User: The target is a methylated-DNA--[protein]-cysteine S-methyltransferase from a Deltaproteobacteria bacterium: MTRYQSKVNFPPIAGIEIEVSKLGLRRLILLPGEYFKKYKLSGSRTTLADNWCDKLDLVLEVETQLLEYLEGRRRSFSIPLDLDIGTDFQKRVWGILQEIPYGCYSTYKEIAKKAGKPHAARAVGNACAANPIPIIIPCHRVIRTDGRLGGYTSCVNAKKALLMLEGAI
The starting antibody Fv is: VH: QVQLVQSGAEVKKPGASVKVSCKASGYDFTDLDINWVRQAPGQGLEWIGWIDREDSETKYNEKFKGRVTMTRDTSISTAYMELSRLRSDDTAVYYCATDIWIYYVNDDYWGQGTLVTVSS VL: DIQMTQSPSSLSASVGDRVTITCKASQNVDDVLAWFQQKPGKAPKALIYSAKRLQSGVPSRFSGSGSGTDFTLTISSLQPEDFATYYCQQQLSDSHTFGQGTKLEIK

In silico complex, binder last:
């Protein structure tokens, strides 16, 4: 598995960590500014060696698309995802999340209804919390029925900033 | 490591109220959802309700709706369950519990339980 | 509410036996189901989440299977420490419901 870190400038996000497998993008971590200060991370890549050339191409494509999105120049992603470790319910919810258009939002109740489980809004929230690939699986586009934002799945709570970038709020 | 420590055993009379506390440590309390579960002597587990980590939204088992209130104080990392108008069949061990997701993996944590005895 | 029915209510078995406990939901709960073990005088301990995923530190002799309405907990080779009561819980609906429990006694 290939792991790669890159610096970004989109407060509160200061960096991203990209993890890929043979099947695709497996994990994305949004890193805060305190992380760079404390860990003294360079802007350089932290990947290991030779047997990952094909995976490096995927890592660089993921980085490119994420930077374009954070700069407001991209609205959709074309990246293969590795979600095999997810449960059947998690993958169903994550699939529904991916249908929420850029600049729009849905509610936990609406996602539960689309999953065929109209009384499962909390289980949907838990599936969102388990989301391994924030932004690309757009859990930030799910809010509460009363209009409050609700929680966010990453180490850095970028939900409001991402919704503002998209013009959804 | 997450730990949930509950308040001590209580003896109450019918018609009274009880408030059980659950103090969390080893994790950011504002990211913990707290469930409450009880078990009457010789009986199975019964879910009472939960309180949401973010905005203190609650969901109660209909059996207890109107008699149960769940609250929390984030300044001391403590959740509370209050049960009013106690009856003898409310005699039970009351547990708090939480689970967390680290990516695909779930971790589960329980308090030690609080015995509430309701007797005349 | 979603009702959870376990069977059997109790059973006795010997060390080394294969033990199977079933749980039936009144409605489809997908794979959003957990199994718990409880020893006398102790809090429950989660064994299985999401129907088939082992909690950390749980021995591999425990396994879960099923989806929808019919679920099974299996202990492949019973050990003396497995004397306990076992509960399923559906976690799909907002009202989390437990099965009535299965008491496993070691002969």
């Amino acid at each position: 598995m290939t792991r790669y870190q890159s610096k970004v400038n989109f407060p509160p996000i200061a960096g991203i960590e990209i993890e890929v497998s043979k099947l695709g993008l497996r994990r994305l971590i949004l890193l805060p500014g305190e992380y760079f200060k404390k860990y003294k991370l360079s802007g350089s890549r932290t990947t290991l060696a030779d047997n990952w050339c094909d995976k490096l191409d995927l890592v660089l494509e993921v980085e490119t698309q994420l930077l374009e999105y954070l700069e407001g120049r991209r609205r959709s992603f074309s990246i293969p995802l590795d979600l095999d470790i997810g449960t059947d319910f998690q993958k169903r919810v994550w699939g529904i999340l991916q249908e929420i258009p850029y600049g729009c939002y849905s509610t936990y109740k609406e996602i539960a209804k689309k999953a065929g489980k109209p009384h499962a809004a909390r289980a949907v929230g838990n599936a969102c919390a388990a989301n391994p690939i924030p932004i690309i699986i757009p859990c930030h586009r799910v809010i509460r029925t009363d209009g409050r934002l609700g929680g966010y799945t990453s180490c850095v709570n970028a939900k409001k900033a991402l919704l503002m970038l998209e013009g959804a709020i | 490591q997450v730990q949930l420590v509950q308040s001590g055993a209580e003896v109450k009379k019918p018609g009274a109220s009880v408030k059980v506390s659950c103090k969390a440590s080893g994790y950011d309390f504002t990211d913990l959802d707290i469930n409450w579960v009880r078990q009457a002597p010789g009986q199975g587990l019964e879910w009472i309700g939960w309180i949401d980590r973010e905005d203190s939204e609650t969901k109660y088992n209909e059996k207890f709706k109107g008699r149960v209130t769940m609250t929390r104080d984030t300044s001391i990392s403590t959740a509370y369950m209050e049960l009013s108008r106690l009856r003898s069949d409310d005699t039970a061990v009351y547990y708090c519990a939480t689970d967390i997701w680290i990516y695909y993996v779930n971790d589960d944590y329980w308090g030690q339980g609080t015995l509430v005895t309701v007797s005349s | 509410d979603i009702q959870m029915t376990q069977s059997p209510s109790s059973l006795s078995a010997s060390v080394g036996d294969r033990v199977t406990i079933t749980c039936k939901a009144s409605q489809n709960v997908d794979d959003v189901l957990a199994w718990f073990q409880q020893k006398p005088g102790k809090a429950p301990k989660a064994l299985i989440y999401s129907a088939k995923r082992l909690q950390s530190g749980v021995p591999s002799r425990f396994s879960g299977s099923g989806s929808g309405t019919d679920f099974t907990l299996t202990i492949s080779s019973l050990q003396p420490e497995d004397f306990a009561t076992y509960y399923c819980q559906q976690q799909l609906s907002d009202s989390h419901t437990f099965g009535q429990g299965t008491k496993l006694e070691i002969k």
Where do they meet?

Reply: The heavy chain faces the target's Arg122, Arg144 and a patch around Pro132, while the light chain covers Thr87 to Phe89 and Lys117 to Ala120. All structures and binding outcomes here are computational predictions, not measurements. H: and L: mark heavy and light chain residues, numbered sequentially; unprefixed residues are the target's.

User: What happens with H:isoleucine 34 to methionine, H:arginine 53 to lysine, H:tyrosine 104 to glycine and L:histidine 96 to serine?

Reply: This mutant ranks better and becomes the parent, the base for further replacements. H:Arg53 sat near Arg122, and lysine does not, perhaps easing repulsion. Glycine gives up H:Tyr104's contacts with Arg26, Ile85, Trp94 and Pro132, while L:Asp94 gains Ala120 and Ala121. The other two positions make no steady contact, and no single replacement can be credited.

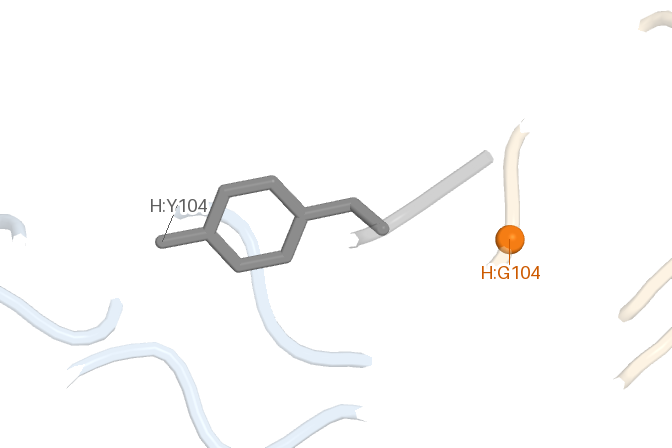
H:tyrosine 104 to glycine, old binder overlaid on the new pose, with the old side chain gray, the new orange and no target residue (otherwise blue) close enough to draw. In every panel, a dashed line is a polar contact in that particular model; only those that persist from model to model count as bonds in the text.

User: And L:serine 50 to glutamine, L:leucine 92 to glycine and L:aspartate 94 to tyrosine?

Reply: Predicted affinity falls sharply, and no reliable pose emerges. In the parent, L:Ser50 touches Thr87, L:Leu92 rests against Phe89, Lys117 and Ala120, and L:Asp94 hydrogen-bonds to the backbone of His119, Ala121 and Arg122. Stripping away the leucine's nonpolar surface is one plausible cause.

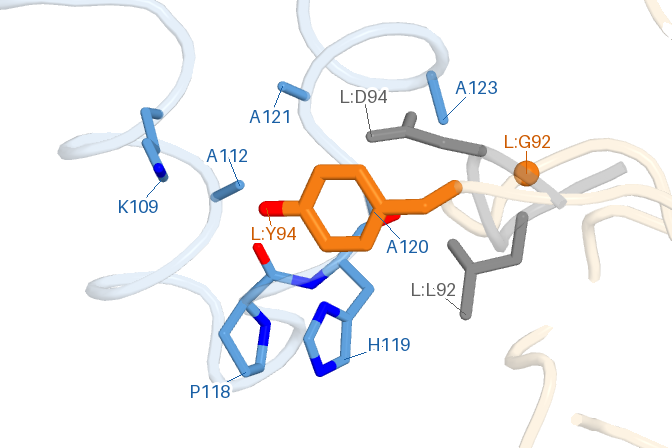
L:aspartate 94 to tyrosine and L:leucine 92 to glycine, overlaid on the parent's pose near His119, Ala120 and Ala121.

User: What about H:aspartate 99 to glutamine, L:aspartate 30 to glutamate, L:aspartate 31 to asparagine and L:leucine 92 to glycine?

Reply: The mutant comes out far behind in the prediction. It cannot be placed confidently, so only the old contacts offer clues. H:Asp99 pairs with Arg122, L:Asp30 with Arg92 and Lys117, and L:Asp31 bonds to the Asp88 and Phe89 backbone. Two negative charges disappear opposite a largely basic site, along with the leucine.

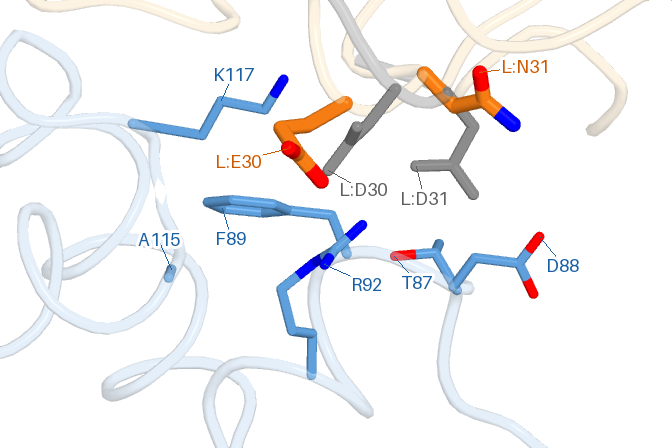
L:aspartate 31 to asparagine and L:aspartate 30 to glutamate, overlaid on the parent's pose near Asp88, Phe89, Arg92 and Lys117.

User: How about H:aspartate 33 to proline, L:serine 50 to aspartate and L:serine 93 to arginine?

Reply: It ranks much worse. L:Asp50 adds a hydrogen bond to Gln90 and L:Arg93 leans on His119, but H:Asp33's salt bridge to Arg122 goes, as does L:Asn28's backbone bond to Lys117. Proline may also distort its loop.

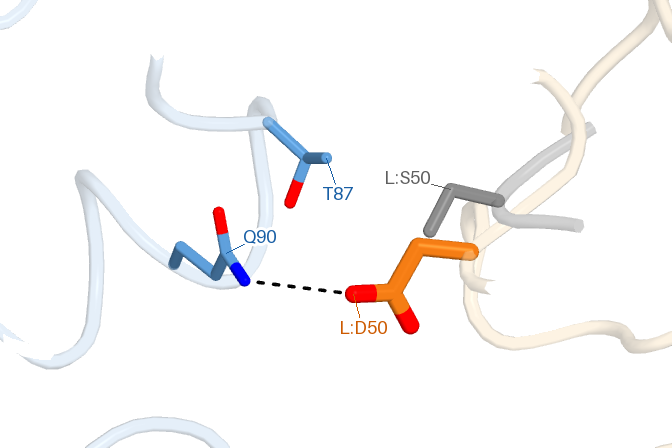
L:serine 50 to aspartate, with Thr87 and Gln90.

User: Suppose we take H:tryptophan 50 to tyrosine, H:aspartate 55 to glutamate and L:leucine 92 to glutamate?

Reply: Predicted affinity drops steeply, with no trustworthy pose. The heavy chain replacements are conservative, at positions that contact Arg122, Arg144 and Arg148. The likelier culprit is a charge placed where L:Leu92 meets Phe89 and Ala120.

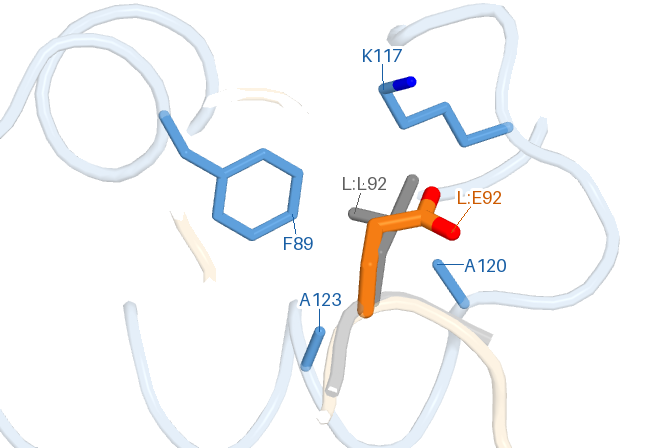
L:leucine 92 to glutamate, with Phe89, Lys117, Ala120 and Ala123.

User: And H:tryptophan 50 to glutamate, H:aspartate 52 to glycine and H:aspartate 55 to glutamine?

Reply: That ranks worse. H:Glu50 forms a salt bridge with Arg122, but H:Asp33 loses its own. Glycine ends a faint contact with Arg144, and neutral H:Gln55 only grazes Arg144 and Arg148, where aspartate paired with both. Less acid facing these arginines may explain the decline.

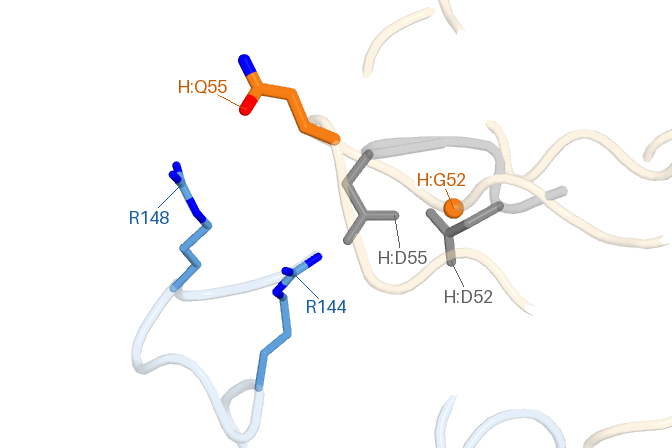
H:aspartate 55 to glutamine and H:aspartate 52 to glycine, with Arg144 and Arg148.

User: What of H:aspartate 31 to leucine, H:aspartate 108 to serine and L:serine 95 to leucine?

Reply: Predicted affinity rises, and this mutant takes over as parent. None of the old residues touched the target steadily, and among the new ones only H:Leu31 brushes Thr153. The contacts do not explain the gain.

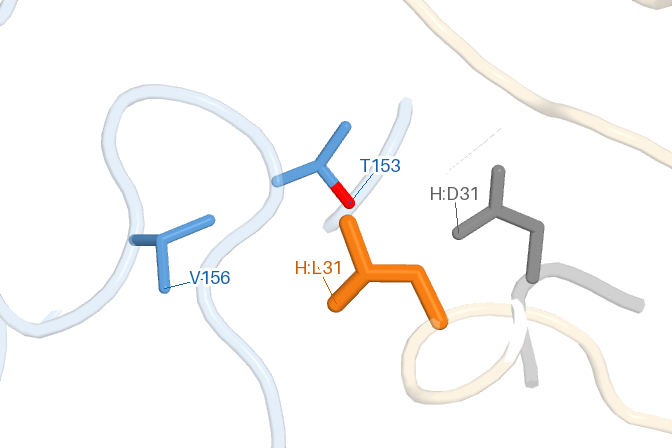
H:aspartate 31 to leucine, with Thr153 and Val156.

User: Then H:tyrosine 27 to tryptophan, H:tyrosine 103 to valine and L:aspartate 94 to arginine?

Reply: The prediction puts it far behind. Valine keeps the tyrosine's contacts with Arg27 and Pro132 but misses Ile29. L:Arg94 lies against Arg122, a like charge, and loses the aspartate's bonds to the target backbone. Either could hurt; H:Trp27, like its predecessor, makes no lasting contact.

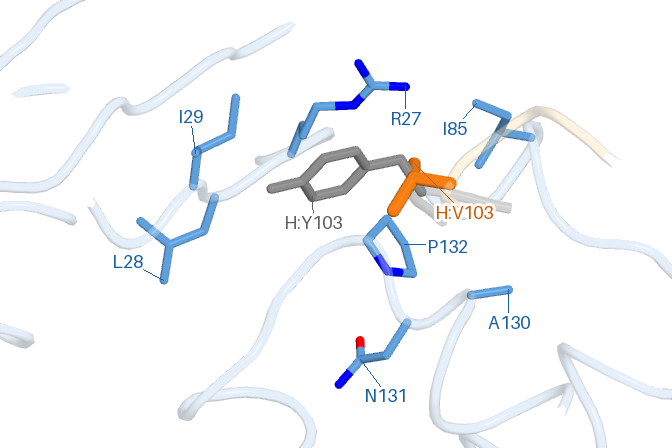
H:tyrosine 103 to valine, with Arg27, Ile29 and Pro132.

User: What follows from H:tryptophan 50 to valine, H:glutamate 57 to isoleucine and H:glycine 104 to methionine?

Reply: It ranks about level, so the parent stays. Valine still touches Arg122, while isoleucine forfeits a salt bridge to Arg144. Methionine trades glycine's backbone bond to Ala130 for nonpolar contact with Ile85 and Trp94. Gains and losses may cancel.

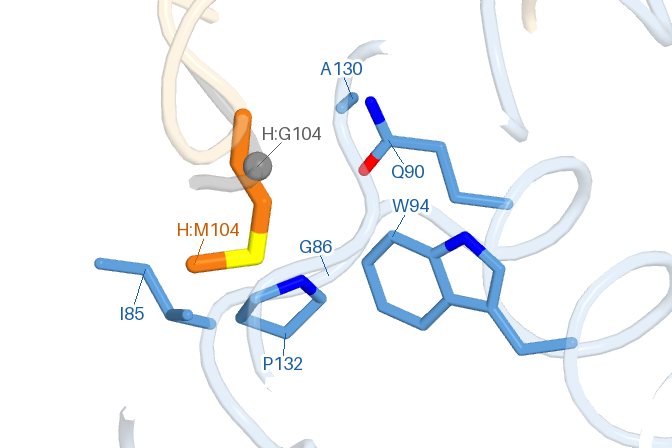
H:glycine 104 to methionine, with Ile85, Trp94 and Ala130.

User: How about H:glutamate 54 to aspartate, H:valine 105 to threonine and L:aspartate 30 to tyrosine?

Reply: This comes out ahead in the prediction and is the new parent. L:Tyr30 exchanges salt bridges with Arg92 and Lys117 for packing against both and Phe89, plus a hydrogen bond to Ala115's backbone. A ring plausibly suits those long side chains. The shorter H:Asp54 lets go of Gly150 and Gly151, H:Thr105 sits more firmly on Ile85, and H:Gly104 gains a bond to Gln90, so the credit cannot be assigned.

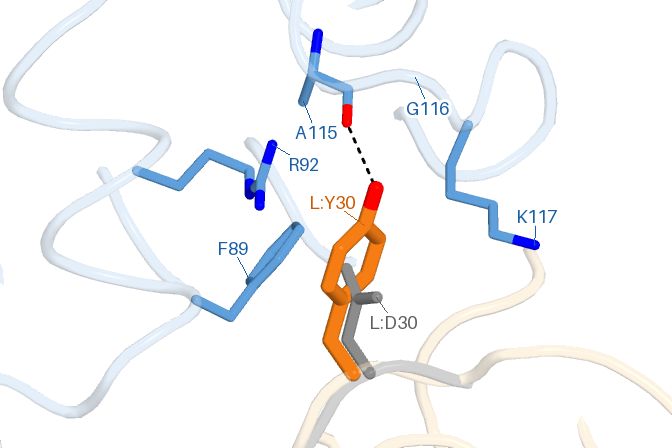
L:aspartate 30 to tyrosine, with Phe89, Arg92, Ala115 and Lys117.

User: And H:lysine 53 to threonine, H:tyrosine 103 to aspartate and L:tyrosine 30 to valine?

Reply: Predicted affinity falls a long way. H:Asp103 pairs with Arg27 but abandons Ile29, Pro132 and the backbone bond to Ala130. L:Val30 touches Asp88 and Phe89, losing Arg92, Ala115 and Lys117. H:Lys53 only grazed Gly151, so the two missing rings probably matter more.

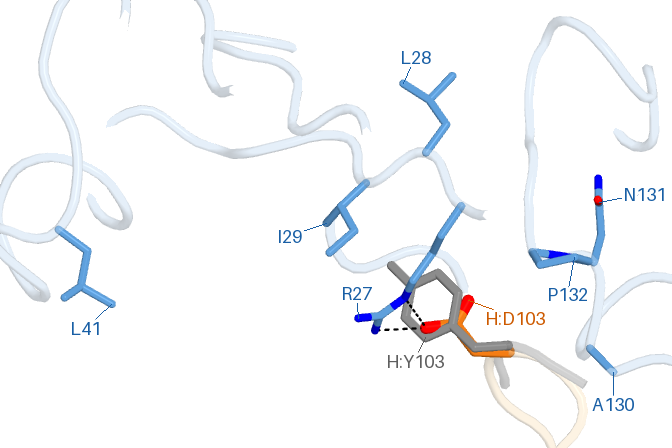
H:tyrosine 103 to aspartate, with Arg27, Ile29, Ala130 and Pro132.

User: What about H:serine 56 to aspartate, H:tyrosine 103 to glycine and H:aspartate 107 to glutamate?

Reply: The mutant ranks worse. Glycine loses all the tyrosine's contacts and merely skims Ile85, and H:Gly104's bond to Gln90 disappears. The other two positions have no steady contact before or after, which points toward the tyrosine.

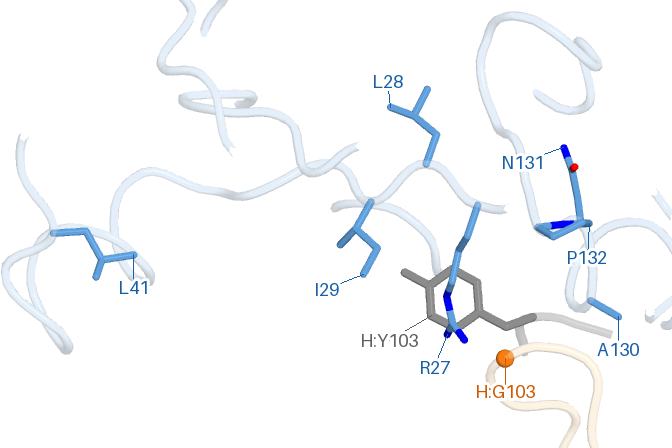
H:tyrosine 103 to glycine, with Arg27, Ile29, Ala130 and Pro132.

User: Suppose H:aspartate 54 to glutamate, H:serine 56 to glycine, H:tyrosine 103 to histidine and H:glycine 104 to tyrosine?

Reply: It falls behind in the prediction. H:Glu54 reaches Arg144, Gly150 and Gly151, and H:Gly56 stays clear of the target. However, histidine vacates the tyrosine's patch and hardly touches Ala129 and Ala130, and H:Tyr104 swaps bonds to Gln90 and Ala130 for contact with Ile85. H:Trp101 and H:Thr105 also lose contacts, suggesting the loop sits less well.

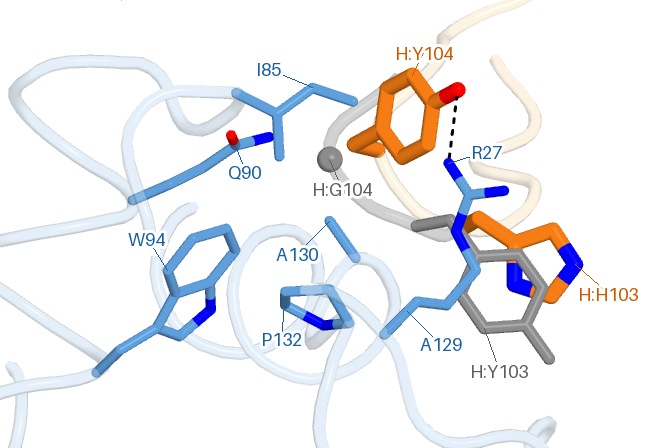
H:tyrosine 103 to histidine and H:glycine 104 to tyrosine, with Arg27, Ile85, Ala130 and Pro132.

User: And H:aspartate 28 to threonine, H:glycine 104 to alanine, H:threonine 105 to aspartate and L:leucine 92 to proline?

Reply: It ranks far worse and yields no dependable pose. H:Asp28 only skirts Val156 in the parent, and H:Gly104 binds through its backbone. Aspartate would put a charge beside nonpolar Ile85, while proline removes the leucine and constrains its loop. Either may be responsible.

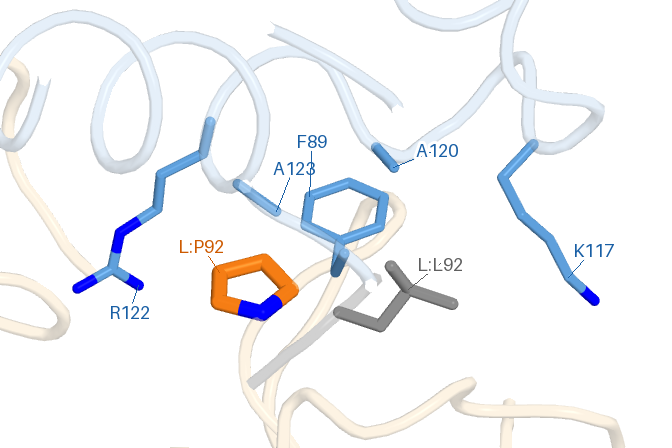
L:leucine 92 to proline, overlaid on the parent's pose near Phe89, Lys117 and Ala120.

User: What of H:leucine 31 to phenylalanine, H:tryptophan 50 to glutamate, H:tryptophan 101 to tyrosine and L:aspartate 94 to serine?

Reply: Predicted affinity falls heavily. H:Tyr101 bonds to Asn126 but loses the tryptophan's cover of Ala129 and Ala130. L:Ser94 retains only the backbone bond to His119, and H:Phe31 loses a faint touch on Thr153. New salt bridges to Arg122, from H:Glu50, H:Asp33 and H:Asp52, apparently cannot compensate.

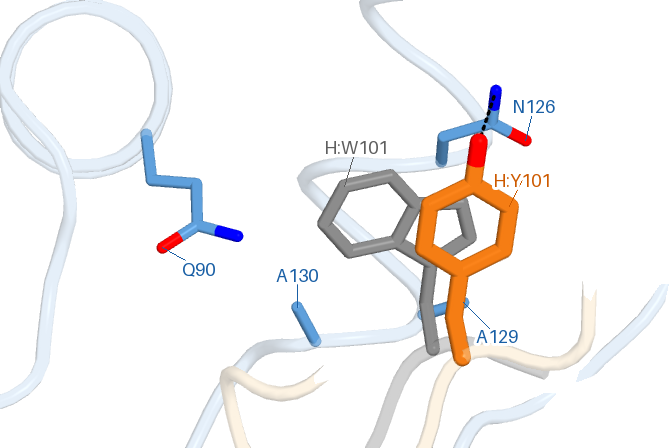
H:tryptophan 101 to tyrosine, with Asn126, Ala129 and Ala130.

User: Which design is best overall?

Reply: The parent that introduces L:Tyr30 ranks far better than the start, with a confidently predicted interface. Its sequence is: VH: QVQLVQSGAEVKKPGASVKVSCKASGYDFTLLDMNWVRQAPGQGLEWIGWIDKDDSETKYNEKFKGRVTMTRDTSISTAYMELSRLRSDDTAVYYCATDIWIYGTNDSYWGQGTLVTVSS VL: DIQMTQSPSSLSASVGDRVTITCKASQNVYDVLAWFQQKPGKAPKALIYSAKRLQSGVPSRFSGSGSGTDFTLTISSLQPEDFATYYCQQQLSDLSTFGQGTKLEIK

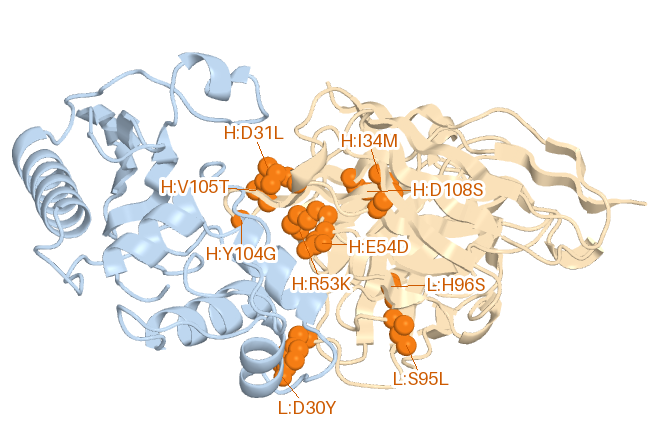
The whole final complex, target pale blue and binder pale orange, with side chains that differ from the start as orange spheres.

User: So what does this target want?

Reply: The predictions favor broad packing backed by hydrogen bonds to the target's backbone, though grouped replacements make each preference an inference. On the heavy chain, they favor large aromatics: H:Tyr103 over Arg27, Ile29 and Pro132, and H:Trp101 over Asn126, Ala129 and Ala130. H:Gly104 bonds through its backbone, though methionine appears tolerable, and uncharged H:Thr105 suits Ile85. Acids such as H:Asp52 and H:Glu57 complement Arg144.

On the light chain, they favor L:Tyr30 and nonpolar L:Leu92 against Phe89 and Lys117, with L:Asp31 and L:Asp94 bonding to the target's backbone. Avoid replacing L:Leu92, since every such mutant loses a reliable pose. Avoid also shrinking H:Tyr103, removing L:Asp94, or giving up aromatic packing just to add a salt bridge.